A serine in a glycine-rich loop marked the binding site on the target, a bacterial esterase. The starting design, a 66-residue minibinder, reached it with a loop, paired a strand with a target strand and laid a helix against a target helix.

Target sequence: MFKSAPAFAKFERDLFDDVIPTIEARYSVQADREHRGLAGLSMGGGQSLNFGLTHLDVFAWVGAFSSAPNTLPPAQLVPDPAVAAQKLKLLWLSCGKKDGLIGISQGVHGYLKEKNVPHIWHVDSNAHDTPEWRAALYHFSQRVFR

Starting binder sequence: SDEAERARRRRELAELTRRRGTALALVTPDGRSVPIPPGEPFPADAFENEGFQVEFMPFKDDDPLR

Folding the sequences together gives this model.
Amino acid sequence: MFKSAPAFAKFERDLFDDVIPTIEARYSVQADREHRGLAGLSMGGGQSLNFGLTHLDVFAWVGAFSSAPNTLPPAQLVPDPAVAAQKLKLLWLSCGKKDGLIGISQGVHGYLKEKNVPHIWHVDSNAHDTPEWRAALYHFSQRVFR
Amino acid sequence: SDEAERARRRRELAELTRRRGTALALVTPDGRSVPIPPGEPFPADAFENEGFQVEFMPFKDDDPLR
């Protein structure tokens, strides 16, 4: 269930052109990068890495749960590790150890570790399933804006 | 594992967002957003969509729903 590149380009436009402005216009929120987080699961996990890490001027808090093969290569996600380390307040990666897709998140984690980009890599006994994603969302929510 | 446990976990997330003043915006695969103010329950079926994303924003202290 993996989407093509045009679908991700549309999502980026929709996120920046519609979603963020609508929320900020409708709600009394703190609207700066240090108070804006993005997270997702599976294909949404890949989307969160792709958009969040390439828009660190917009997001300081990024989470990716059980990321799918739509995830960009790590060097494209973080082309300048020193800048990412400076700008990120939280980078959360998680995946269940029984998840067949774990290699994708392992690859991102390995690159971040090699390049000394601070991040959390959380692995538990779950799979590619709802219990994993509920746990990951709760863990990320506990840490965001702290 | 069953409905009672899922309901408990939804309440825990809602309580966390309420205490932290954190708004969520559930982003659907077609790019629309569904705002979830602090303290409101997260949709139980949201995780059935593998394109699921959520945006986090803290509300200002004095009025989270303005």

All structures were computed, and effects on binding were estimated from those models rather than measured. Each design was made from, and compared with, the best one so far, called the template. All substitutions were in the binder.

## Design 1: p.Val54Ile

Val54, in the pairing strand, lay against target Ala39 and was hydrogen-bonded to it through the backbone. Isoleucine was predicted to strengthen binding and entered the template. It kept the backbone bond and reached target Leu137, suggesting that the extra methyl group improved hydrophobic packing.

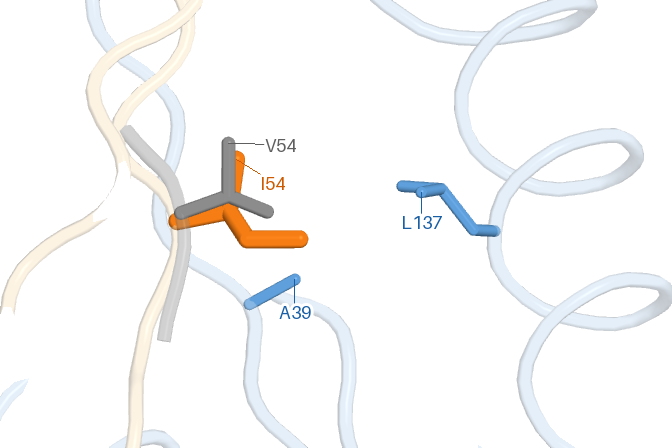
The p.Val54Ile site, with the old side chain gray, the new one orange and target Ala39 and Leu137 blue. These views use one predicted model apiece and draw its polar contacts as dashes; the text counts only contacts that most of the models share.

## Design 2: p.Leu16Ala

Leu16, in the binder helix, rested on target Tyr138, Ser141 and Gln142. The alanine design scored below the template. Ala16 packed only against Tyr138, and backbone hydrogen bonds to Ser141 and Gln142 apparently did not compensate for the lost bulk.

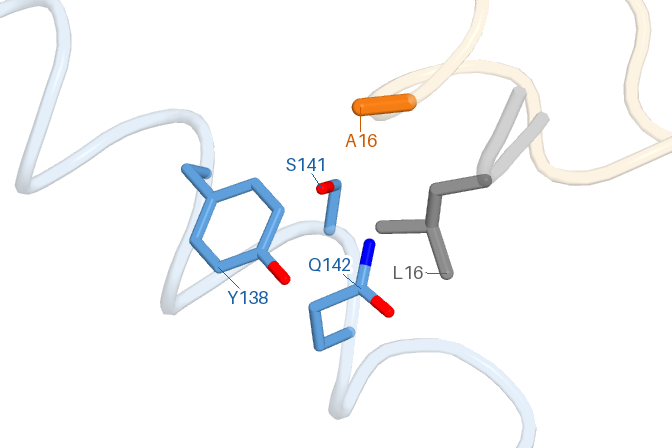
p.Leu16Ala beside target Tyr138, Ser141 and Gln142.

## Design 3: p.Phe47Val

The loop residue Phe47 nestled among target Leu41, Thr130, Trp133 and Arg134. Valine was predicted to weaken binding greatly. The binder could no longer be placed reliably, perhaps because a short side chain could not fill the space left by the ring.

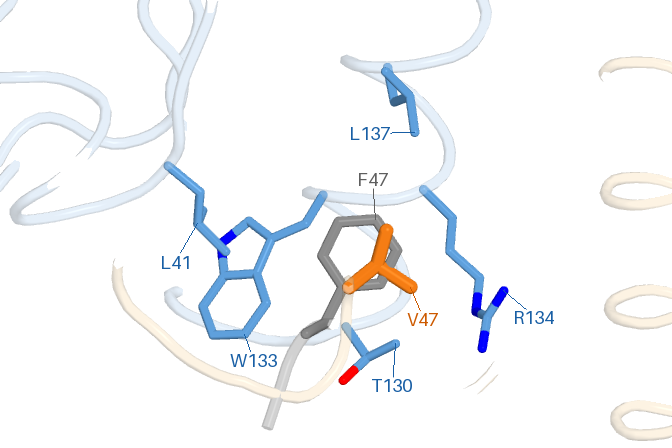
p.Phe47Val among target Leu41, Thr130, Trp133 and Arg134.

## Design 4: p.Phe56Val

Phe56, in the pairing strand, bonded to the backbone of target Gly37 and contacted Ala39, Leu137, Phe140, Ser141, Val144 and Phe145. With valine, the design ranked far lower. The backbone bond survived, but packing was confined to Gly37, Val144 and Phe145. Valine was probably too short to reach across this hydrophobic pocket to Phe140.

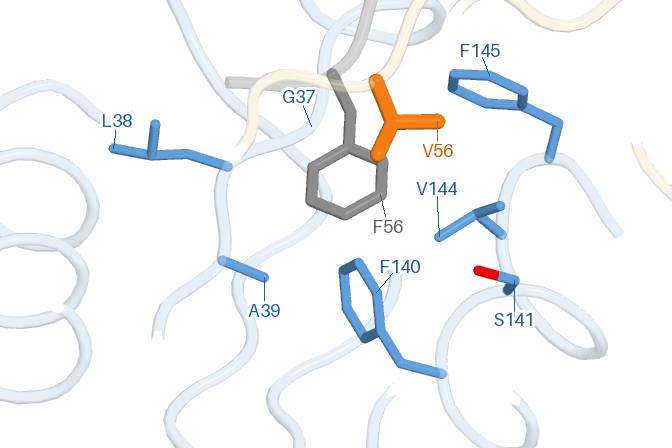
p.Phe56Val with target Gly37, Phe140, Val144 and Phe145.

## Design 5: p.Arg20Glu

From the binder helix, Arg20 hydrogen-bonded to the backbone of target Gln142 and lay against Arg146 despite their like charges. Glutamate was expected to hurt binding severely. No dependable pose emerged. Although its charge complemented Arg146, glutamate could not donate a hydrogen bond to a backbone carbonyl, which may have mattered more.

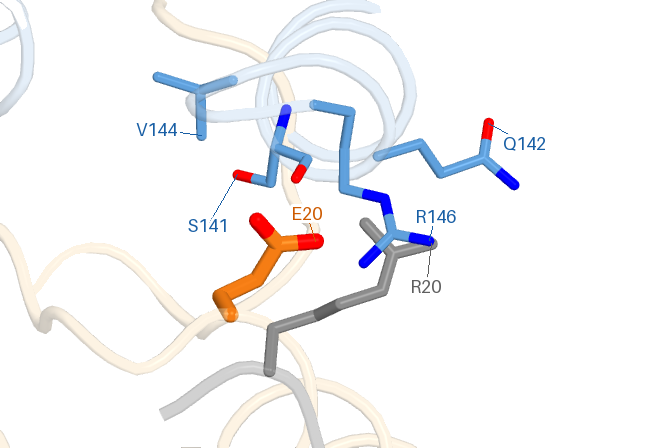
p.Arg20Glu superimposed on the template pose, near target Gln142 and Arg146.

## Design 6: p.Phe56Pro

Proline replaced Phe56, which filled the pocket around target Phe140 and paired with Gly37. This design scored far below the template. The binder adopted a different pose, with no persistent contact from Pro56. Lacking both an amide hydrogen and a long side chain, proline probably disrupted pairing and packing together.

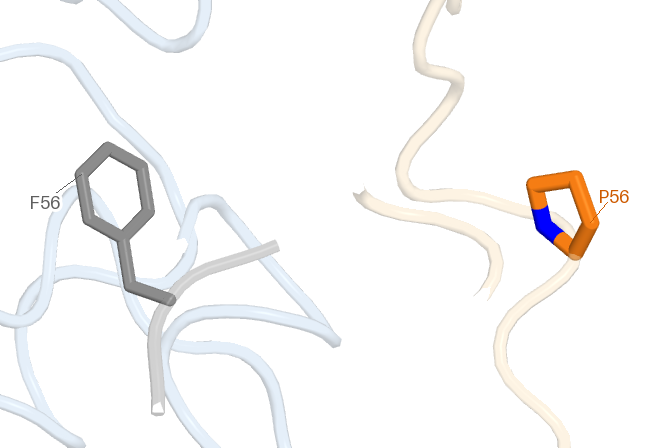
p.Phe56Pro, with the template binder superimposed on the variant's pose.

## Design 7: p.Arg20Tyr and p.Phe47Lys

Arg20 had engaged target Gln142 and Arg146, while Phe47 occupied the patch around Leu41 and Trp133. Together, the substitutions were predicted to diminish binding sharply. The binder's placement was uncertain. Burying a lysine or losing arginine's hydrogen bond could each have contributed, but their effects could not be separated.

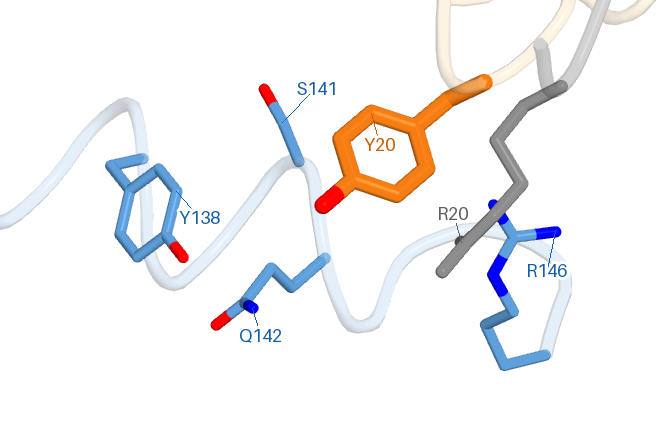
p.Arg20Tyr near target Tyr138, Gln142 and Arg146.

## Design 8: p.Glu55Ser

Glu55, in the pairing strand, only grazed target Val19, Ile20, Arg36 and Gly37. The serine design ranked far lower. Ser55 merely brushed Gly37, and so small a change in contacts did not explain the result. Attraction to Arg36, which formed a salt bridge with Glu55 in the starting design, may have been involved.

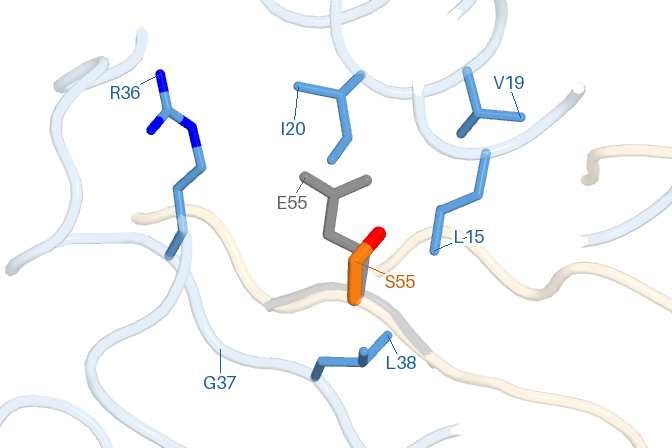
p.Glu55Ser with target Val19, Ile20, Arg36 and Gly37.

## Design 9: p.Arg20Leu

Leucine took the place of Arg20 beside target Gln142 and Arg146. Binding was predicted to weaken markedly, and the model gave no trustworthy pose. As with glutamate, the likely deficit was arginine's combination of reach and hydrogen-bond donation.

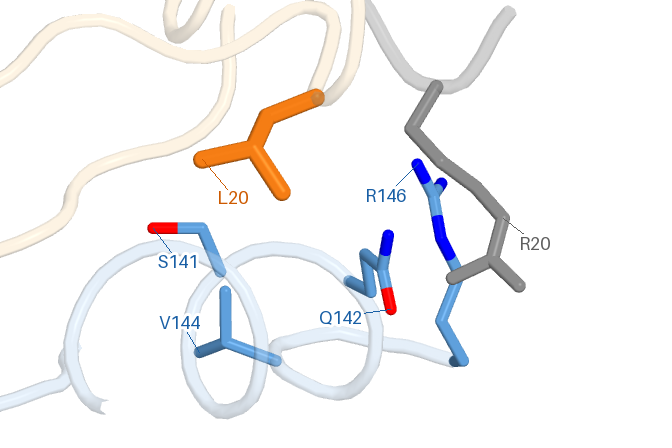
p.Arg20Leu near target Gln142, Val144 and Arg146.

## Design 10: p.Thr28Leu and p.Ile54Met

Thr28, in the first binder strand, lightly touched target Phe11, while Ile54 paired with Ala39 and contacted Leu137. The combination scored below the template. Leu28 made no lasting contact, Met54 packed against Ala39 and Leu137, and backbone bonds from binder Glu50 to the target's serine loop gave way to bonds from Gly51 and Phe52. This rearrangement may have been unfavorable, but it could not be assigned to either substitution.

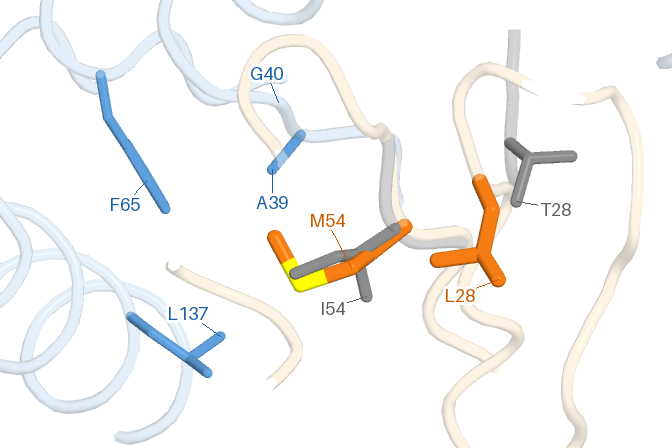
p.Ile54Met and p.Thr28Leu, with target Ala39, Gly40, Phe65 and Leu137.

## Design 11: p.Ala23Leu

Ala23, in the first binder strand, had no consistent contact with the target. Leucine was predicted to boost binding substantially and was carried forward. It packed against target Ile23 and Tyr27, while binder Glu55 and Met57 gained contact with target Ile20. The larger side chain apparently covered hydrophobic surface beyond alanine's reach.

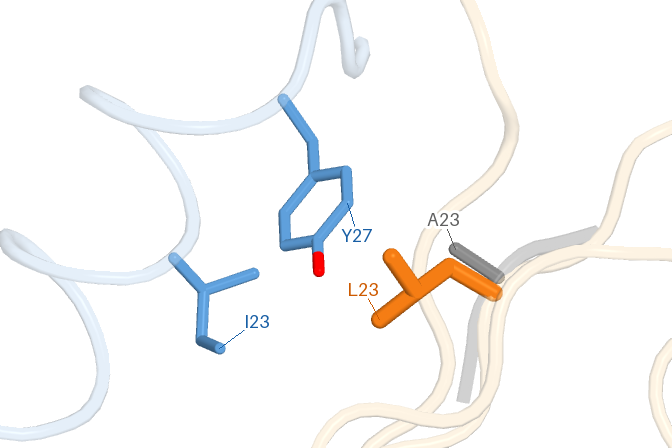
p.Ala23Leu beside target Ile23 and Tyr27.

## Design 12: p.Glu55Tyr

In the new template, Glu55 leaned on target Ile20. Tyrosine was expected to hurt binding. It nevertheless packed against target Ile20, Arg36 and Phe59 and hydrogen-bonded to Glu24 and Arg36. Taken with the serine result, this suggested that negative charge was worth more here than added contact.

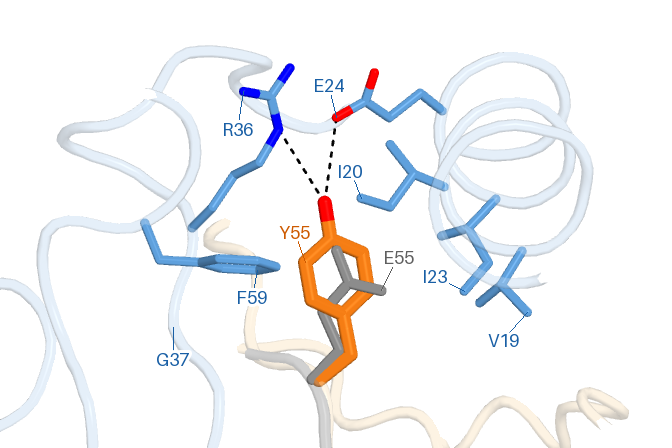
p.Glu55Tyr among target Ile20, Glu24, Arg36 and Phe59.

## Design 13: p.Ser33Arg and p.Lys60Glu

Ser33, in the second binder strand, touched target Val19, and the loop residue Lys60 lay along target Ser28, Val29 and Gln30. The design ranked far lower. The pose shifted, with Arg33 near target Arg36 and Glu60 retaining only the backbone bond to Ser28. Charge repulsion, lost packing or both may have been responsible.

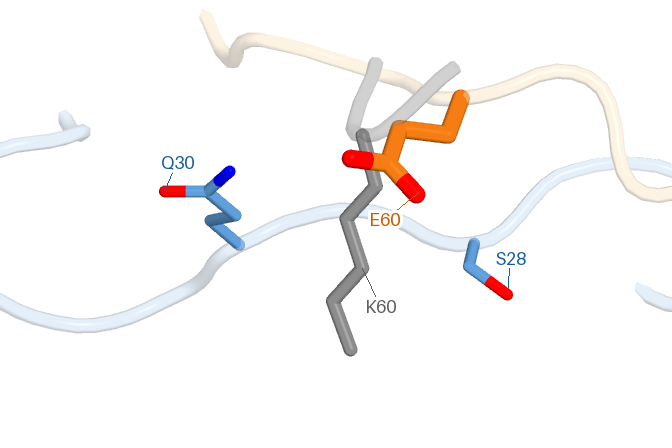
p.Lys60Glu near target Ser28 and Gln30, with the template binder superimposed on the variant's pose.

## Design 14: p.Met57Ala

Met57 extended from the pairing strand to target Ile20, Ile23, Glu24 and Val29. Shortening it to alanine was predicted to diminish binding greatly. Only its contact with Val29 remained, probably leaving a gap against the target helix.

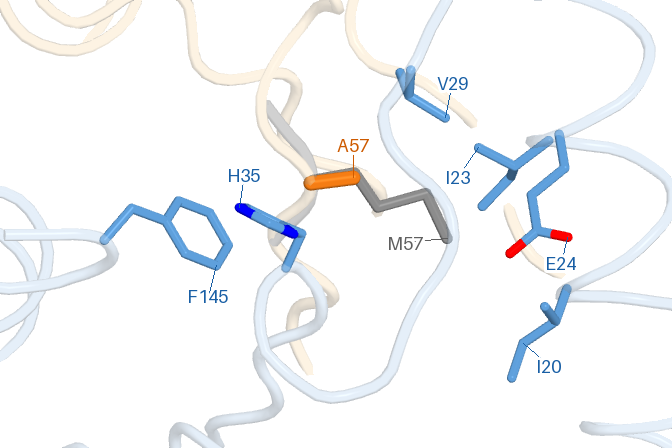
p.Met57Ala with target Ile20, Ile23, Glu24 and Val29.

## Design 15: p.Phe52Leu and p.Gln53Thr

The loop residue Phe52 skimmed target Gly40, Leu41 and Gly44. Gln53, which began the pairing strand, contacted target Phe11, Leu38, Gly44 and Gln47 and hydrogen-bonded to Ser48. The pair scored above the template, and both were kept. Leu52 packed against Leu41 and bonded to its backbone, while Thr53 still touched Phe11 and Gly44. Smaller side chains may have seated this segment better, although neither was tested alone.

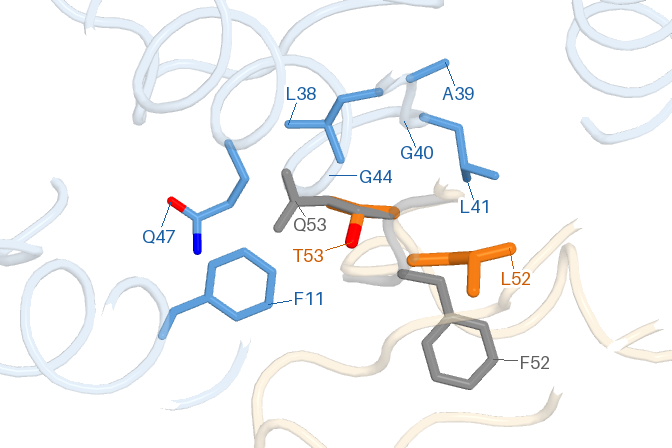
p.Phe52Leu and p.Gln53Thr near target Phe11, Leu41 and Gly44.

## Design 16: p.Phe56Leu

Phe56 now contacted target Gly37, Ala39, Leu137, Phe140, Val144 and Phe145. Leucine left predicted binding essentially unchanged, and the template retained phenylalanine. Leu56 preserved the pairing with Gly37 and the packing against Phe140 and Phe145. Unlike valine it reached Phe140, suggesting that hydrophobic reach mattered more than aromaticity.

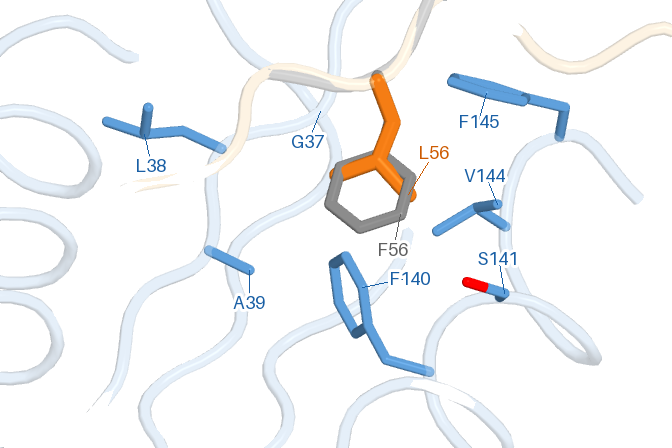
p.Phe56Leu with target Gly37, Phe140 and Phe145.

## Design 17: p.Glu50Ile and p.Met57Arg

The loop residue Glu50 hydrogen-bonded to target His128 and Ser42, the serine marking the site, while Met57 covered target Ile20 and Ile23. This design scored far below the template. Ile50 kept the backbone bonds to target Met43 and Gly44 but lost the side-chain bonds. Arg57 left both target isoleucines and formed a salt bridge with Glu24, close to the positive Arg36. Either the lost polar bonds or the lost hydrophobic cover could have accounted for the drop.

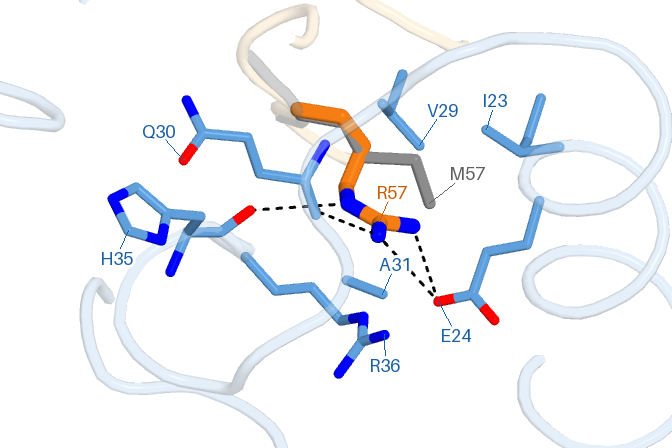
p.Met57Arg among target Ile23, Glu24, Val29 and Arg36.

## Design 18: p.Phe56Arg

Arginine replaced Phe56 in the pocket lined by target Phe140, Val144 and Phe145. The substitution was predicted to weaken binding severely. No reliable arrangement of the complex was found, presumably because the nonpolar pocket could not accommodate a charge.

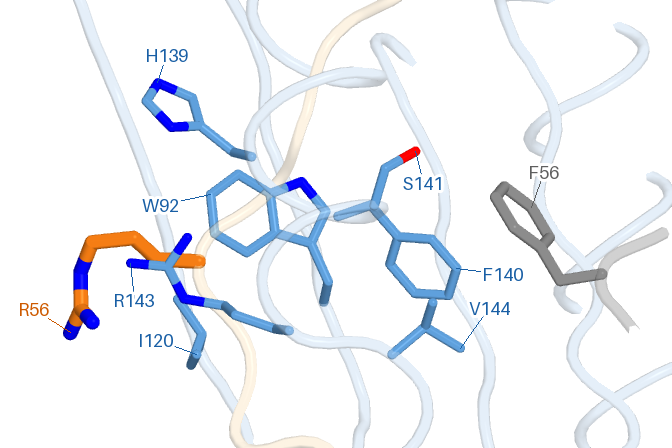
p.Phe56Arg superimposed on the template pose, near target Trp92, Phe140 and Val144.

## Final design and target preferences

Design 15 was the best overall. Carrying p.Ala23Leu, p.Phe52Leu, p.Gln53Thr and p.Val54Ile, it ranked far higher than the starting design, and its interface was predicted with confidence.

Final binder sequence: SDEAERARRRRELAELTRRRGTLLALVTPDGRSVPIPPGEPFPADAFENEGLTIEFMPFKDDDPLR

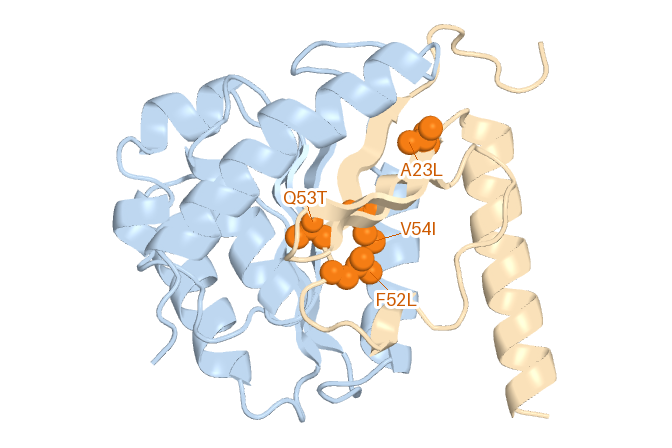
The final complex, with the target pale blue, the binder pale orange and the substituted side chains as orange spheres.

The predictions favored a binder strand paired with target Gly37 and Ala39 and bearing sizeable hydrophobic side chains: isoleucine at 54, phenylalanine or leucine at 56 and methionine at 57. Around it, they favored Leu23 against target Ile23 and Tyr27, Phe47 beside target Trp133, Leu16 against target Tyr138, and Leu52 with Thr53 as a pair. The preferred polar residues were Arg20, reaching the backbone of target Gln142, and Glu55, near target Arg36. Binder Glu50, bonded to target Ser42 and His128, also seemed worth keeping, although it was never changed alone.

The predictions disfavored small side chains at binder positions 16, 47, 56 and 57, proline or arginine at 56, and the tested replacements of Arg20 and Glu55. Added contacts or a seemingly complementary charge were not by themselves enough to improve predicted binding.